Q: What is the target, and how does the starting design sit on it?

A: The target is the condensin complex subunit 1 C-terminal domain-containing protein from Streblomastix strix, possibly just one domain of it. The binder is an antibody Fv.

Target sequence: MLECDGINKIFALFQQTEDEYKKNQAAVCIGRLFKSREIENRQMRSEIIAHLKTMINDPDEWNKNQSRFSLKFLAQNAVNRAEIEADGFVIPEQNAD

Starting design: VH: DVQLQESGPGLVKPSQSLSLTCSVTGYSDDSENRVNWIRQFPGNKLEWMGYIYYKEITDYNPSLKNRVSITRDTSKNQFFLKLNSVTAEDTARYYCTRNEDNIAYWGQGTLVTVSA VL: DIVMTQSQKFMSTSVGDRVSITCKASQNVYNFLAWYQQKPGQSPKLLIYSTSNRATGVPDRFTGSGSGTDFTLTINNMKSEDLADYFCQQTLIMPRTFGAGTKLELK

The predicted pose of the binder on its target:
């Protein structure tokens, strides 16, 4: 109950903020909260996954690492994974030497 | 080399259901089979209809208002599209597709005409 | 849904020309933009993915550019085999959506 309200407030912040830092933080937060859990709200699932994908190639190391981890956490659920991989997208394992 | 081929009736009467088959060949890894259905209307407009991924995980274009279902037969590498309650506006060429990062596989498409 | 707009429905050109086909997204799609070519009687063929990456087997005279909401497919040194319909597609958010297409015609 209380976490449902918190998640919706975080998603509202994600949608409304013009501060890219806050937007990135909100997307990562939701990704972690839904570890192994389906994001049942279709709009939230699509928008959060889309934003995390935009962070994967960001030069900032925090953005790259946290987006990769959040996508991997989401992908433990089959519905989230299907959407992540729908166009053949592959979650990077890590930068190799 | 992956190939997709659509098949099914070319003519369907209004209010009936449209049923199509997508046969996939040249693919050896069955565990990650995924297929999209896309249709192209007269006048060339393209519409993504939905996908089936990893066994039976599906998602559909909301514009189709629950008229669509996509299923598969894993034993034959076949995928199926069903579209219910068709009208003349559903007349289109129907494609099955499979997307990778750097390549997209499309069948030849099959024309379906909805006419009384 | 993200609306993809190709404002030019038809473009007349000549062999050897440089041709630019534009596509506008109704909201930021970052670099999640693909281009397809469709010749008469054929299925669409992927030309460009992620805005600027050529798909397998696509000649280097095809280049993609842009970001955010404004994207361009450029054909340098246009050849007669390039006469086709060209479609953009956003691949960021579900449902996936396409532009209405631009038909490239010979003058």
């Amino acid at each position: 109950m209380l976490e449902c309200d918190g998640i919706n407030k975080i998603f509202a912040l994600f949608q409304q903020t013009e501060d890219e830092y806050k937007k990135n933080q909100a997307a990562v937060c939701i990704g972690r909260l839904f570890k192994s859990r389906e994001i049942e709200n279709r709009q939230m699932r699509s928008e959060i996954i889309a934003h995390l994908k935009t962070m994967i190639n960001d030069p900032d190391e925090w953005n790259k690492n946290q987006s990769r981890f959040s996508l991997k956490f989401l992908a433990q659920n089959a519905v989230n994974r299907a959407e992540i991989e729908a166009d053949g997208f592959v979650i990077p394992e890590q930068n190799a030497d | 080399d992956v190939q997709l081929q659509e098949s099914g009736p070319g003519l369907v009467k209004p209010s009936q259901s449209l049923s199509l088959t997508c046969s996939v060949t040249g693919y050896s890894d069955d565990s990650e089979n995924r297929v999209n259905w896309i249709r192209q209307f007269p006048g060339n407009k393209l519409e993504w209809m939905g996908y089936i991924y990893y066994k039976e995980i599906t998602d559909y274009n909301p514009s189709l208002k629950n008229r669509v279902s996509i299923t598969r037969d894993t034993s034959k590498n076949q995928f199926f599209l069903k579209l219910n309650s068709v009208t003349a506006e559903d007349t289109a060429r129907y494609y099955c597709t499979r997307n990778e990062d750097n390549i997209a596989y499309w069948g030849q498409g099959t024309l379906v005409t909805v006419s009384a | 849904d993200i609306v993809m707009t190709q404002s030019q429905k038809f473009m007349s050109t000549s062999v050897g020309d440089r041709v630019s086909i534009t596509c506008k997204a109704s909201q930021n799609v970052y670099n999640f933009l693909a281009w397809y070519q469709q010749k008469p009687g054929q299925s669409p063929k992927l030309l460009i993915y992620s805005t600027s990456n050529r798909a397998t087997g696509v000649p280097d005279r095809f280049t993609g550019s842009g970001s955010g909401t404004d994207f361009t497919l450029t054909i340098n040194n246009m050849k007669s085999e390039d006469l086709a319909d060209y479609f953009c597609q956003q691949t960021l958010i579900m449902p996936r959506t396409f532009g209405a297409g631009t038909k490239l015609e010979l003058k």

Structures and effects alike come from comparing computed complexes, not from measurement. Numbering is sequential along each chain; residues marked VH or VL are the binder's, and all others the target's.

VH Tyr51, Tyr53 and Ile57 cover the target's helix around Ala82, while CDR-L1 and CDR-L3 lie along the helical stretch from Ser46 to Thr54. VH Asp59 forms a salt bridge with target Arg42, and VL Arg96 with Asp87 in a target loop. Each round is compared with the reference, the best design so far.

Q: What does VL M94F do in the first round?

A: VL Met94 rests against target Glu83, and its backbone hydrogen-bonds to Ser46. Predicted binding is essentially unchanged, so the reference stays. The phenylalanine touches Glu83 and Ala86, and the backbone bond shifts to Arg42. Either hydrophobic side chain seems to fit.

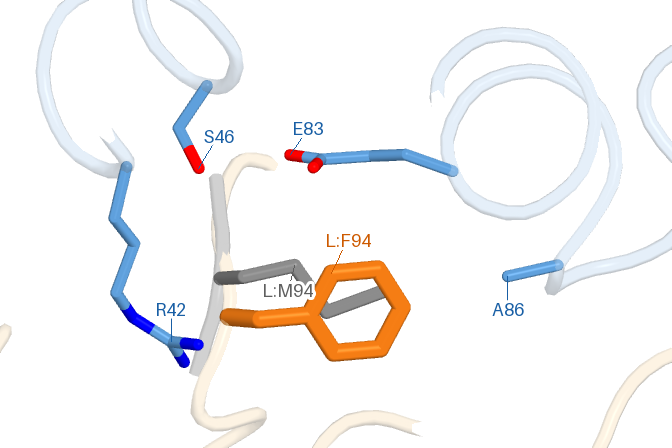
VL M94F near target Arg42, Ser46, Glu83 and Ala86, with the old side chain gray, the new one orange and target residues blue. These views use one predicted model apiece and draw its polar contacts as dashes; the discussion ignores those that don't recur across predictions.

Q: What about VH Y53W/E100Y with VL Y30L/R96T?

A: VH Tyr53 lies against target Arg81 and Ala82 and hydrogen-bonds to Glu85, while VH Glu100 grazes Asp87 and Gly88. VL Tyr30 touches Thr54, and VL Arg96 pairs with Asp87, close to the like-charged Lys53. The set is computed to be strongly unfavorable, and no reliable placement emerges. Removing the salt bridge may contribute, but the four effects cannot be separated.

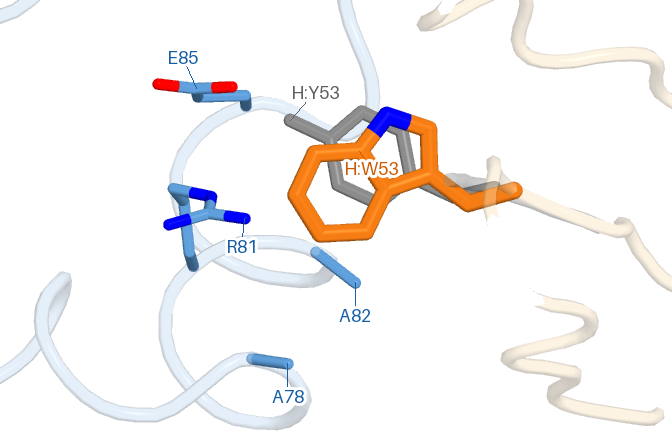
VH Y53W with target Ala78, Arg81, Ala82 and Glu85.

Q: And VH Y53R alone?

A: This replaces the same ring beside target Arg81, Ala82 and Glu85. Predicted binding is greatly reduced, with no dependable pose. Arginine probably covers Ala82 less well than a flat ring, and it would bring positive charge next to Arg81.

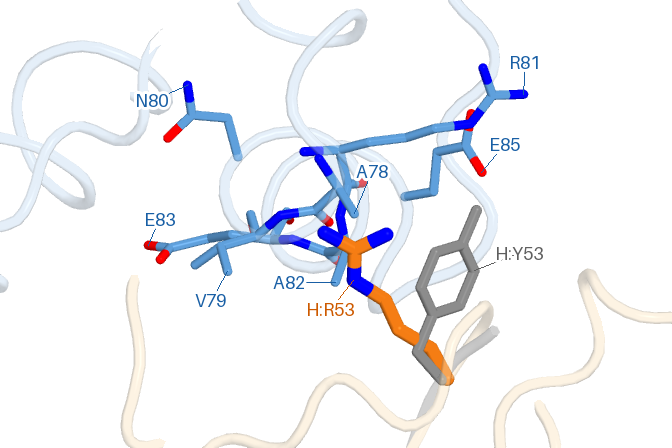
VH Y53R, overlaid on the earlier pose, with target Ala78 through Glu83 and Glu85.

Q: How does VL L92W/P95W fare?

A: VL Leu92 contacts target Ala50, and VL Pro95 only brushes Arg42. The pair is computed to be highly unfavorable, leaving the binder's position uncertain. Two bulky rings could crowd the helix, or CDR-L3 may need the proline to keep its shape.

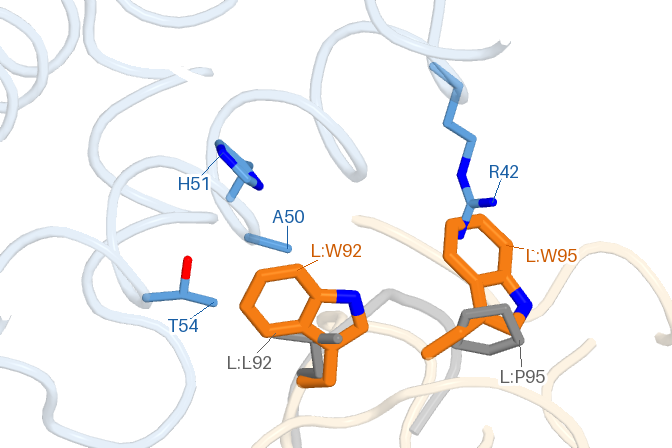
VL L92W/P95W with target Arg42, Ala50, His51 and Thr54.

Q: What happens with VH N99V and VL I93L?

A: VH Asn99 sits against target Asp87, and VL Ile93 against Ser46 and Glu47. Predicted binding is improved, and both substitutions enter the reference. The new residues keep the same partners, while VH Tyr51 loses touch with Ala86. The contacts do not explain the gain or show which substitution supplies it.

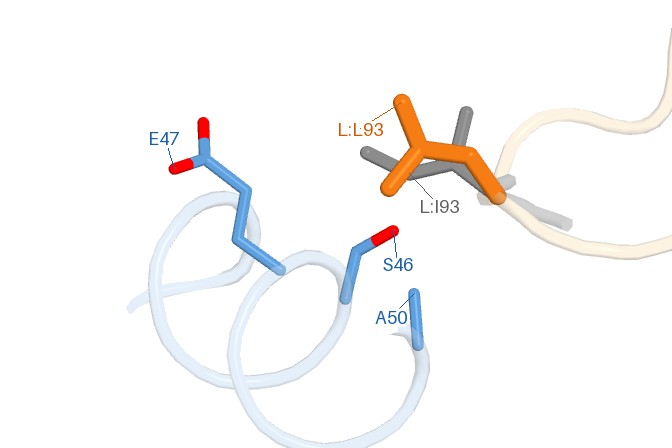
VL I93L with target Ser46, Glu47 and Ala50.

Q: What comes of VH R34Y/D59K with VL L93I/M94E?

A: VH Arg34 hydrogen-bonds to the backbone of target Ala82 and Glu85. VH Asp59 now pairs with both Arg42 and Arg45, near the like-charged Glu83. VL Leu93 meets Ser46 and Glu47, and VL Met94 meets Ser46 and Glu83. Predicted binding is sharply reduced, and the complex has no trustworthy arrangement. Repulsion is plausible, since lysine would face two arginines and glutamate would face Glu83, but no substitution is isolated.

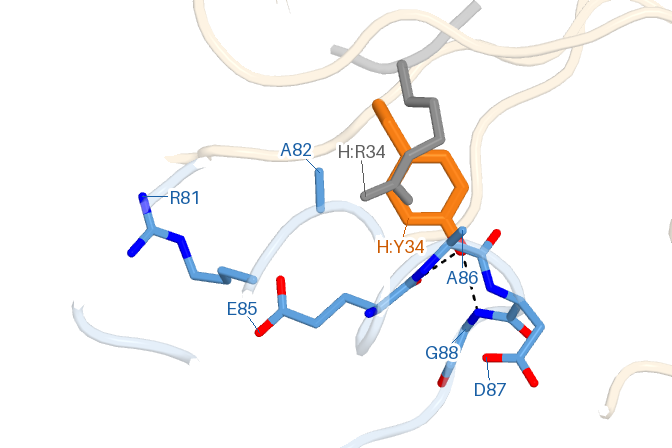
VH R34Y with target Arg81, Ala82 and Glu85 through Gly88.

Q: What does VH R34H do?

A: It replaces the arginine that bonds to the backbone of target Ala82 and Glu85. This is computed to be favorable and becomes the reference. Histidine keeps the Ala82 bond and fits against Ala82, Glu85 and Ala86, while VH Glu32 gains a salt bridge with Arg81. A compact ring likely suits these small alanines because it can lie close and still hydrogen-bond.

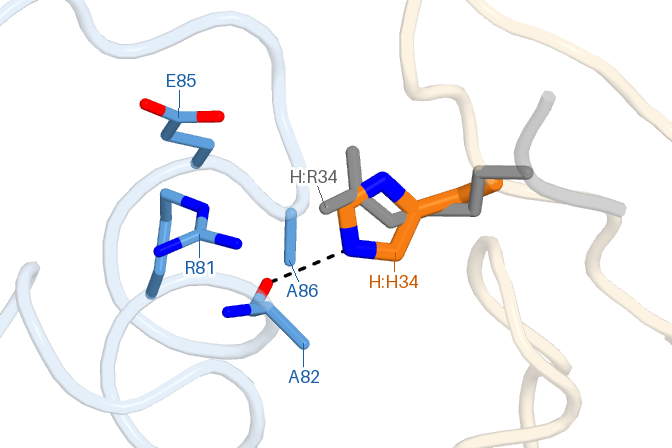
VH R34H with target Arg81, Ala82, Glu85 and Ala86.

Q: And VH V99G?

A: In this reference, VH Val99 makes only glancing contact with target Asp87 and Gly88. Predicted binding is much reduced, and no convincing pose is found. So little contact hardly accounts for that; glycine may loosen CDR-H3 or leave a cavity that asparagine and valine both fill.

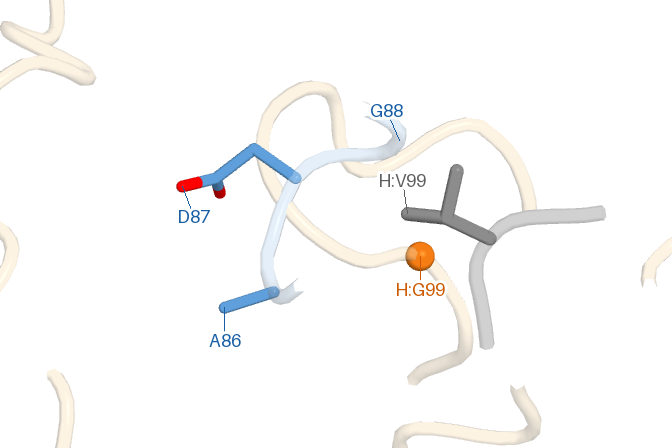
VH V99G, overlaid on the earlier pose, with target Ala86, Asp87 and Gly88.

Q: What is the effect of VL L93R/M94F?

A: VL Leu93 lies on target Ser46 and Glu47; VL Met94 touches Glu83 and bonds through its backbone to Ser46. The pair is computed to be unfavorable. Arginine contacts Ala50 instead, and phenylalanine meets Glu83 and Ala86 without the backbone bond. Also lost are the VH His34 contact with Glu85, the VH Tyr51 bond to Glu83 and the VH Asp59 bridge to Arg45. The binder may sit differently, without enough compensation in this setting.

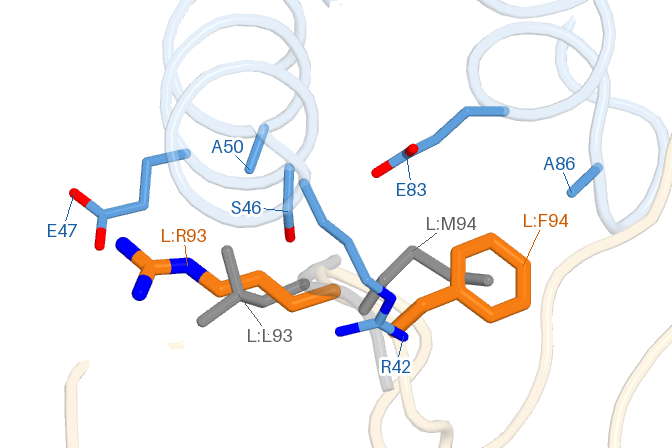
VL L93R/M94F with target Arg42, Ser46, Glu47, Ala50, Glu83 and Ala86.

Q: How about VL L92P/L93T?

A: VL Leu92 spans target Ala50 and Thr54, and VL Leu93 covers Ser46 and Glu47. Predicted binding is heavily reduced. Both new residues hydrogen-bond to Ser46, proline through its backbone, but they no longer reach Thr54 or Glu47. VL Tyr30 and Phe32 pick up Ala50, while VL Phe32 leaves Phe89 and VL Arg96 sits less closely on Asp87. The added bonds apparently cannot repay the disturbed packing.

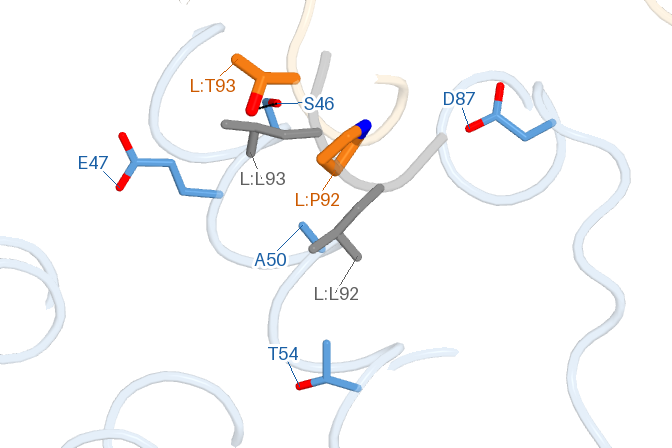
VL L92P/L93T with target Ser46, Glu47, Ala50, Thr54 and Asp87.

Q: What does VH H34V change?

A: VH His34 bonds to the target's Ala82 backbone and nestles against Ala82, Glu85 and Ala86. The substitution is computed to be unfavorable. Valine scarcely reaches the two alanines, and easing a like-charge approach between VH Glu32 and Glu85 does not compensate. The position seems to need the reach and hydrogen-bond donor that histidine and arginine share.

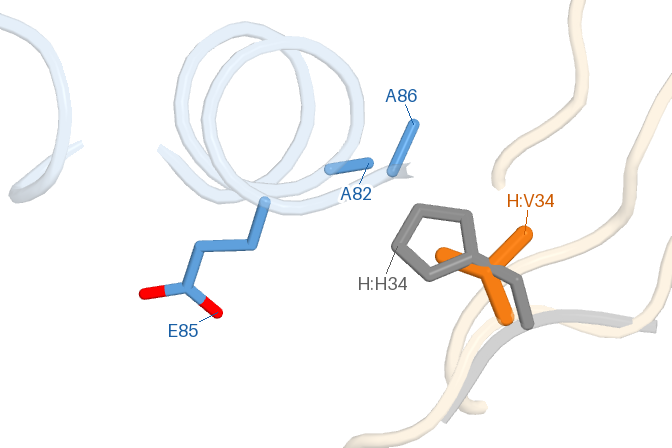
VH H34V with target Ala82, Glu85 and Ala86.

Q: And VL F32W?

A: VL Phe32 rests on target Lys53 and Phe89. With tryptophan, predicted binding is reduced. Both partners remain, but VL Leu92 loses Thr54 and VH Asp59 loses Arg45. The larger ring may nudge the binder aside without gaining a partner.

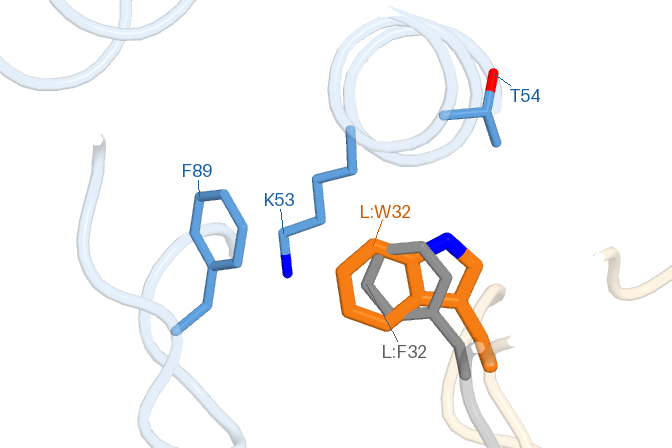
VL F32W with target Lys53, Thr54 and Phe89.

Q: Where does VH Y51D lead?

A: VH Tyr51 covers target Ala82 and Ala86 and hydrogen-bonds to the Glu83 backbone. Aspartate is computed to be very unfavorable, with no clear binding orientation. It probably leaves the alanines uncovered while putting negative charge near Glu83.

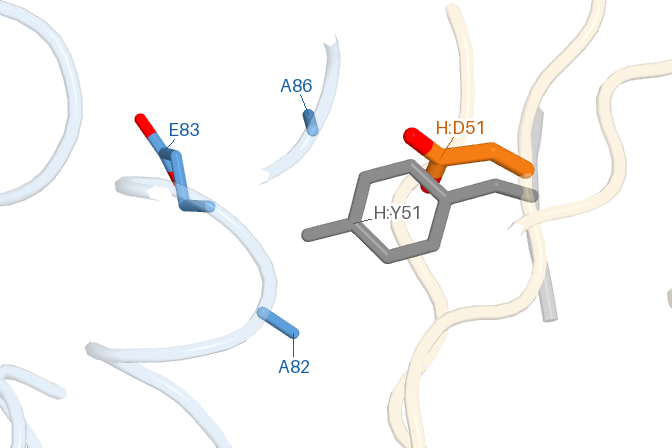
VH Y51D, overlaid on the earlier pose, with target Ala82, Glu83 and Ala86.

Q: What about VH Y53I/Y60K/V99I with VL L92M?

A: VH Tyr53 now hydrogen-bonds to target Arg81 and touches Ala82, the VH Tyr60 backbone bonds to Arg42, and VH Val99 skims Asp87 and Gly88. VL Leu92 contacts Ala50 and Thr54. Predicted binding is reduced by a wide margin. VH Lys60 keeps the backbone bond and VH Ile99 meets Asp87, but VH Ile53 retains only Ala82 and VL Met92 only Ala50. VH Tyr51 also loses its Glu83 bond, and VL Phe32 leaves Phe89. Several losses may add up, so none can take the blame alone.

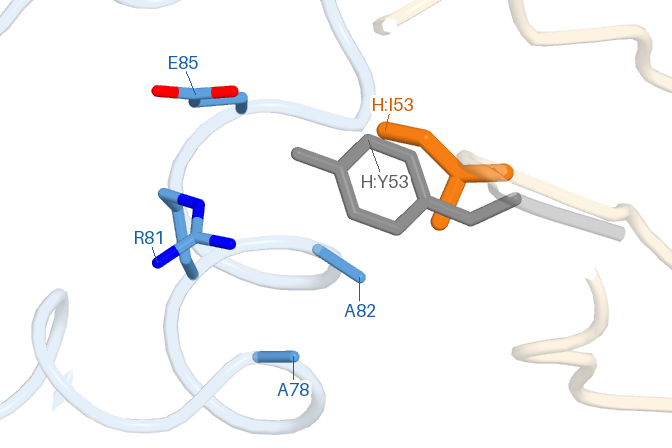
VH Y53I with target Ala78, Arg81, Ala82 and Glu85.

Q: How does VH D29K/D30N/H34R with VL L93G come out?

A: VH Asp29 and Asp30 have no lasting target contact. VH His34 engages Ala82, Glu85 and Ala86, and VL Leu93 lies on Ser46 and Glu47. The combination is computed to be strongly unfavorable and yields no credible pose. Restoring arginine undoes an earlier gain, and glycine may loosen CDR-L3, though their shares are unknown.

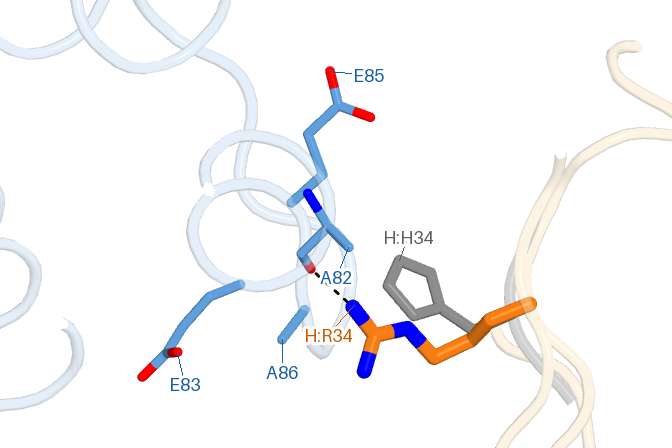
VH H34R with target Ala82, Glu83, Glu85 and Ala86.

Q: What happens with VH V35W and VL Y30G/L93R/M94F?

A: VH Val35 has no consistent target contact, and VL Tyr30 touches Thr54. VL Leu93 meets Ser46 and Glu47, and VL Met94 meets Ser46 and Glu83. Predicted binding is improved, and all four join the reference.

VL Arg93 hydrogen-bonds to Ser46 and touches Ala50, while VL Phe94 covers Glu83 and Ala86. VL Leu92 adds Lys53, and VH Asp101 gains a backbone-to-backbone bond with Asp87. The three VH contacts lost with VL L93R/M94F alone are lost again. That pair by itself is unfavorable against the same reference, so VH V35W, VL Y30G or both make the difference. Neither new residue steadily touches the target, which suggests they act by repositioning loops.

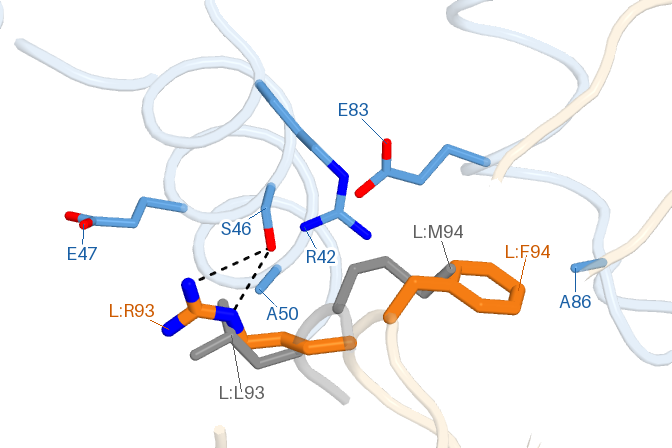
VL L93R/M94F with target Arg42, Ser46, Glu47, Ala50, Glu83 and Ala86.

Q: And VH H34T with VL L92P?

A: VH His34 bonds to the target's Ala82 backbone and touches Ala82 and Ala86; VL Leu92 spans Ala50, Lys53 and Thr54. Predicted binding is greatly reduced, so the reference stands. Threonine keeps only Ala86, and proline misses Thr54. VH Asp59 regains Arg45, but VH Val99 and Asp101 both lose Asp87. Both shorter side chains probably lack the reach, although their effects are not separated.

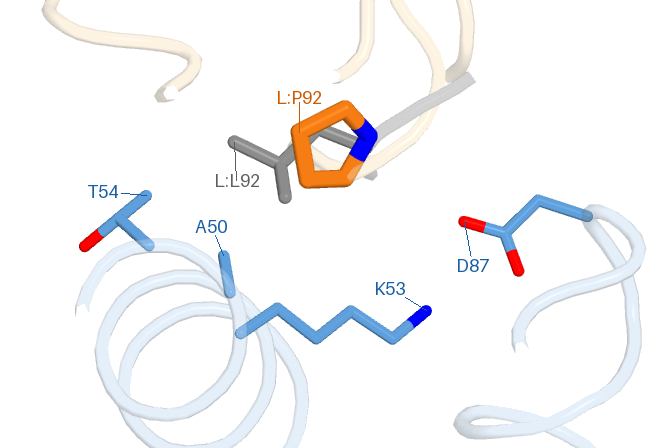
VL L92P with target Ala50, Lys53, Thr54 and Asp87.

Q: Which design is best overall?

A: The one carrying VH R34H/V35W/N99V and VL Y30G/I93R/M94F. Its predicted binding is greatly improved over the start, and its interface is modelled with confidence.

Final design: VH: DVQLQESGPGLVKPSQSLSLTCSVTGYSDDSENHWNWIRQFPGNKLEWMGYIYYKEITDYNPSLKNRVSITRDTSKNQFFLKLNSVTAEDTARYYCTRVEDNIAYWGQGTLVTVSA VL: DIVMTQSQKFMSTSVGDRVSITCKASQNVGNFLAWYQQKPGQSPKLLIYSTSNRATGVPDRFTGSGSGTDFTLTINNMKSEDLADYFCQQTLRFPRTFGAGTKLELK

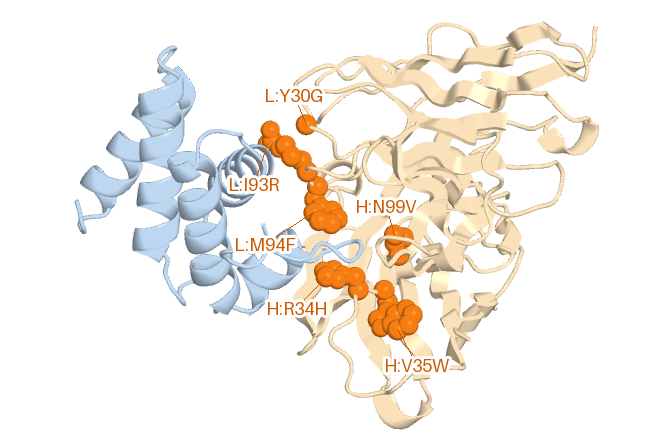
The whole final complex, with the target pale blue, the binder pale orange and side chains that differ from the start as orange spheres.

Q: What does this target want from a binder?

A: The predictions favor rings around target Ala82, with histidine at VH 34 bonding to its backbone and tyrosines at VH 51 and 53. They favor leucine at VL 92 across Ala50, Lys53 and Thr54, and phenylalanine at VL 32 against Lys53 and Phe89. Opposite charges surround this packing, though their separate worth is untested: VH Glu32 meets Arg81, VH Asp59 meets Arg42 and VL Arg96 meets Asp87. Valine suits VH 99, and VL Arg93 with Phe94 is favored only in the design that also has VH Trp35 and VL Gly30.

The predictions disfavor aspartate at VH 51, arginine at VH 53, valine at VH 34, glycine at VH 99 and tryptophan at VL 32. Every replacement of VL Leu92 also fares poorly, though always alongside other substitutions.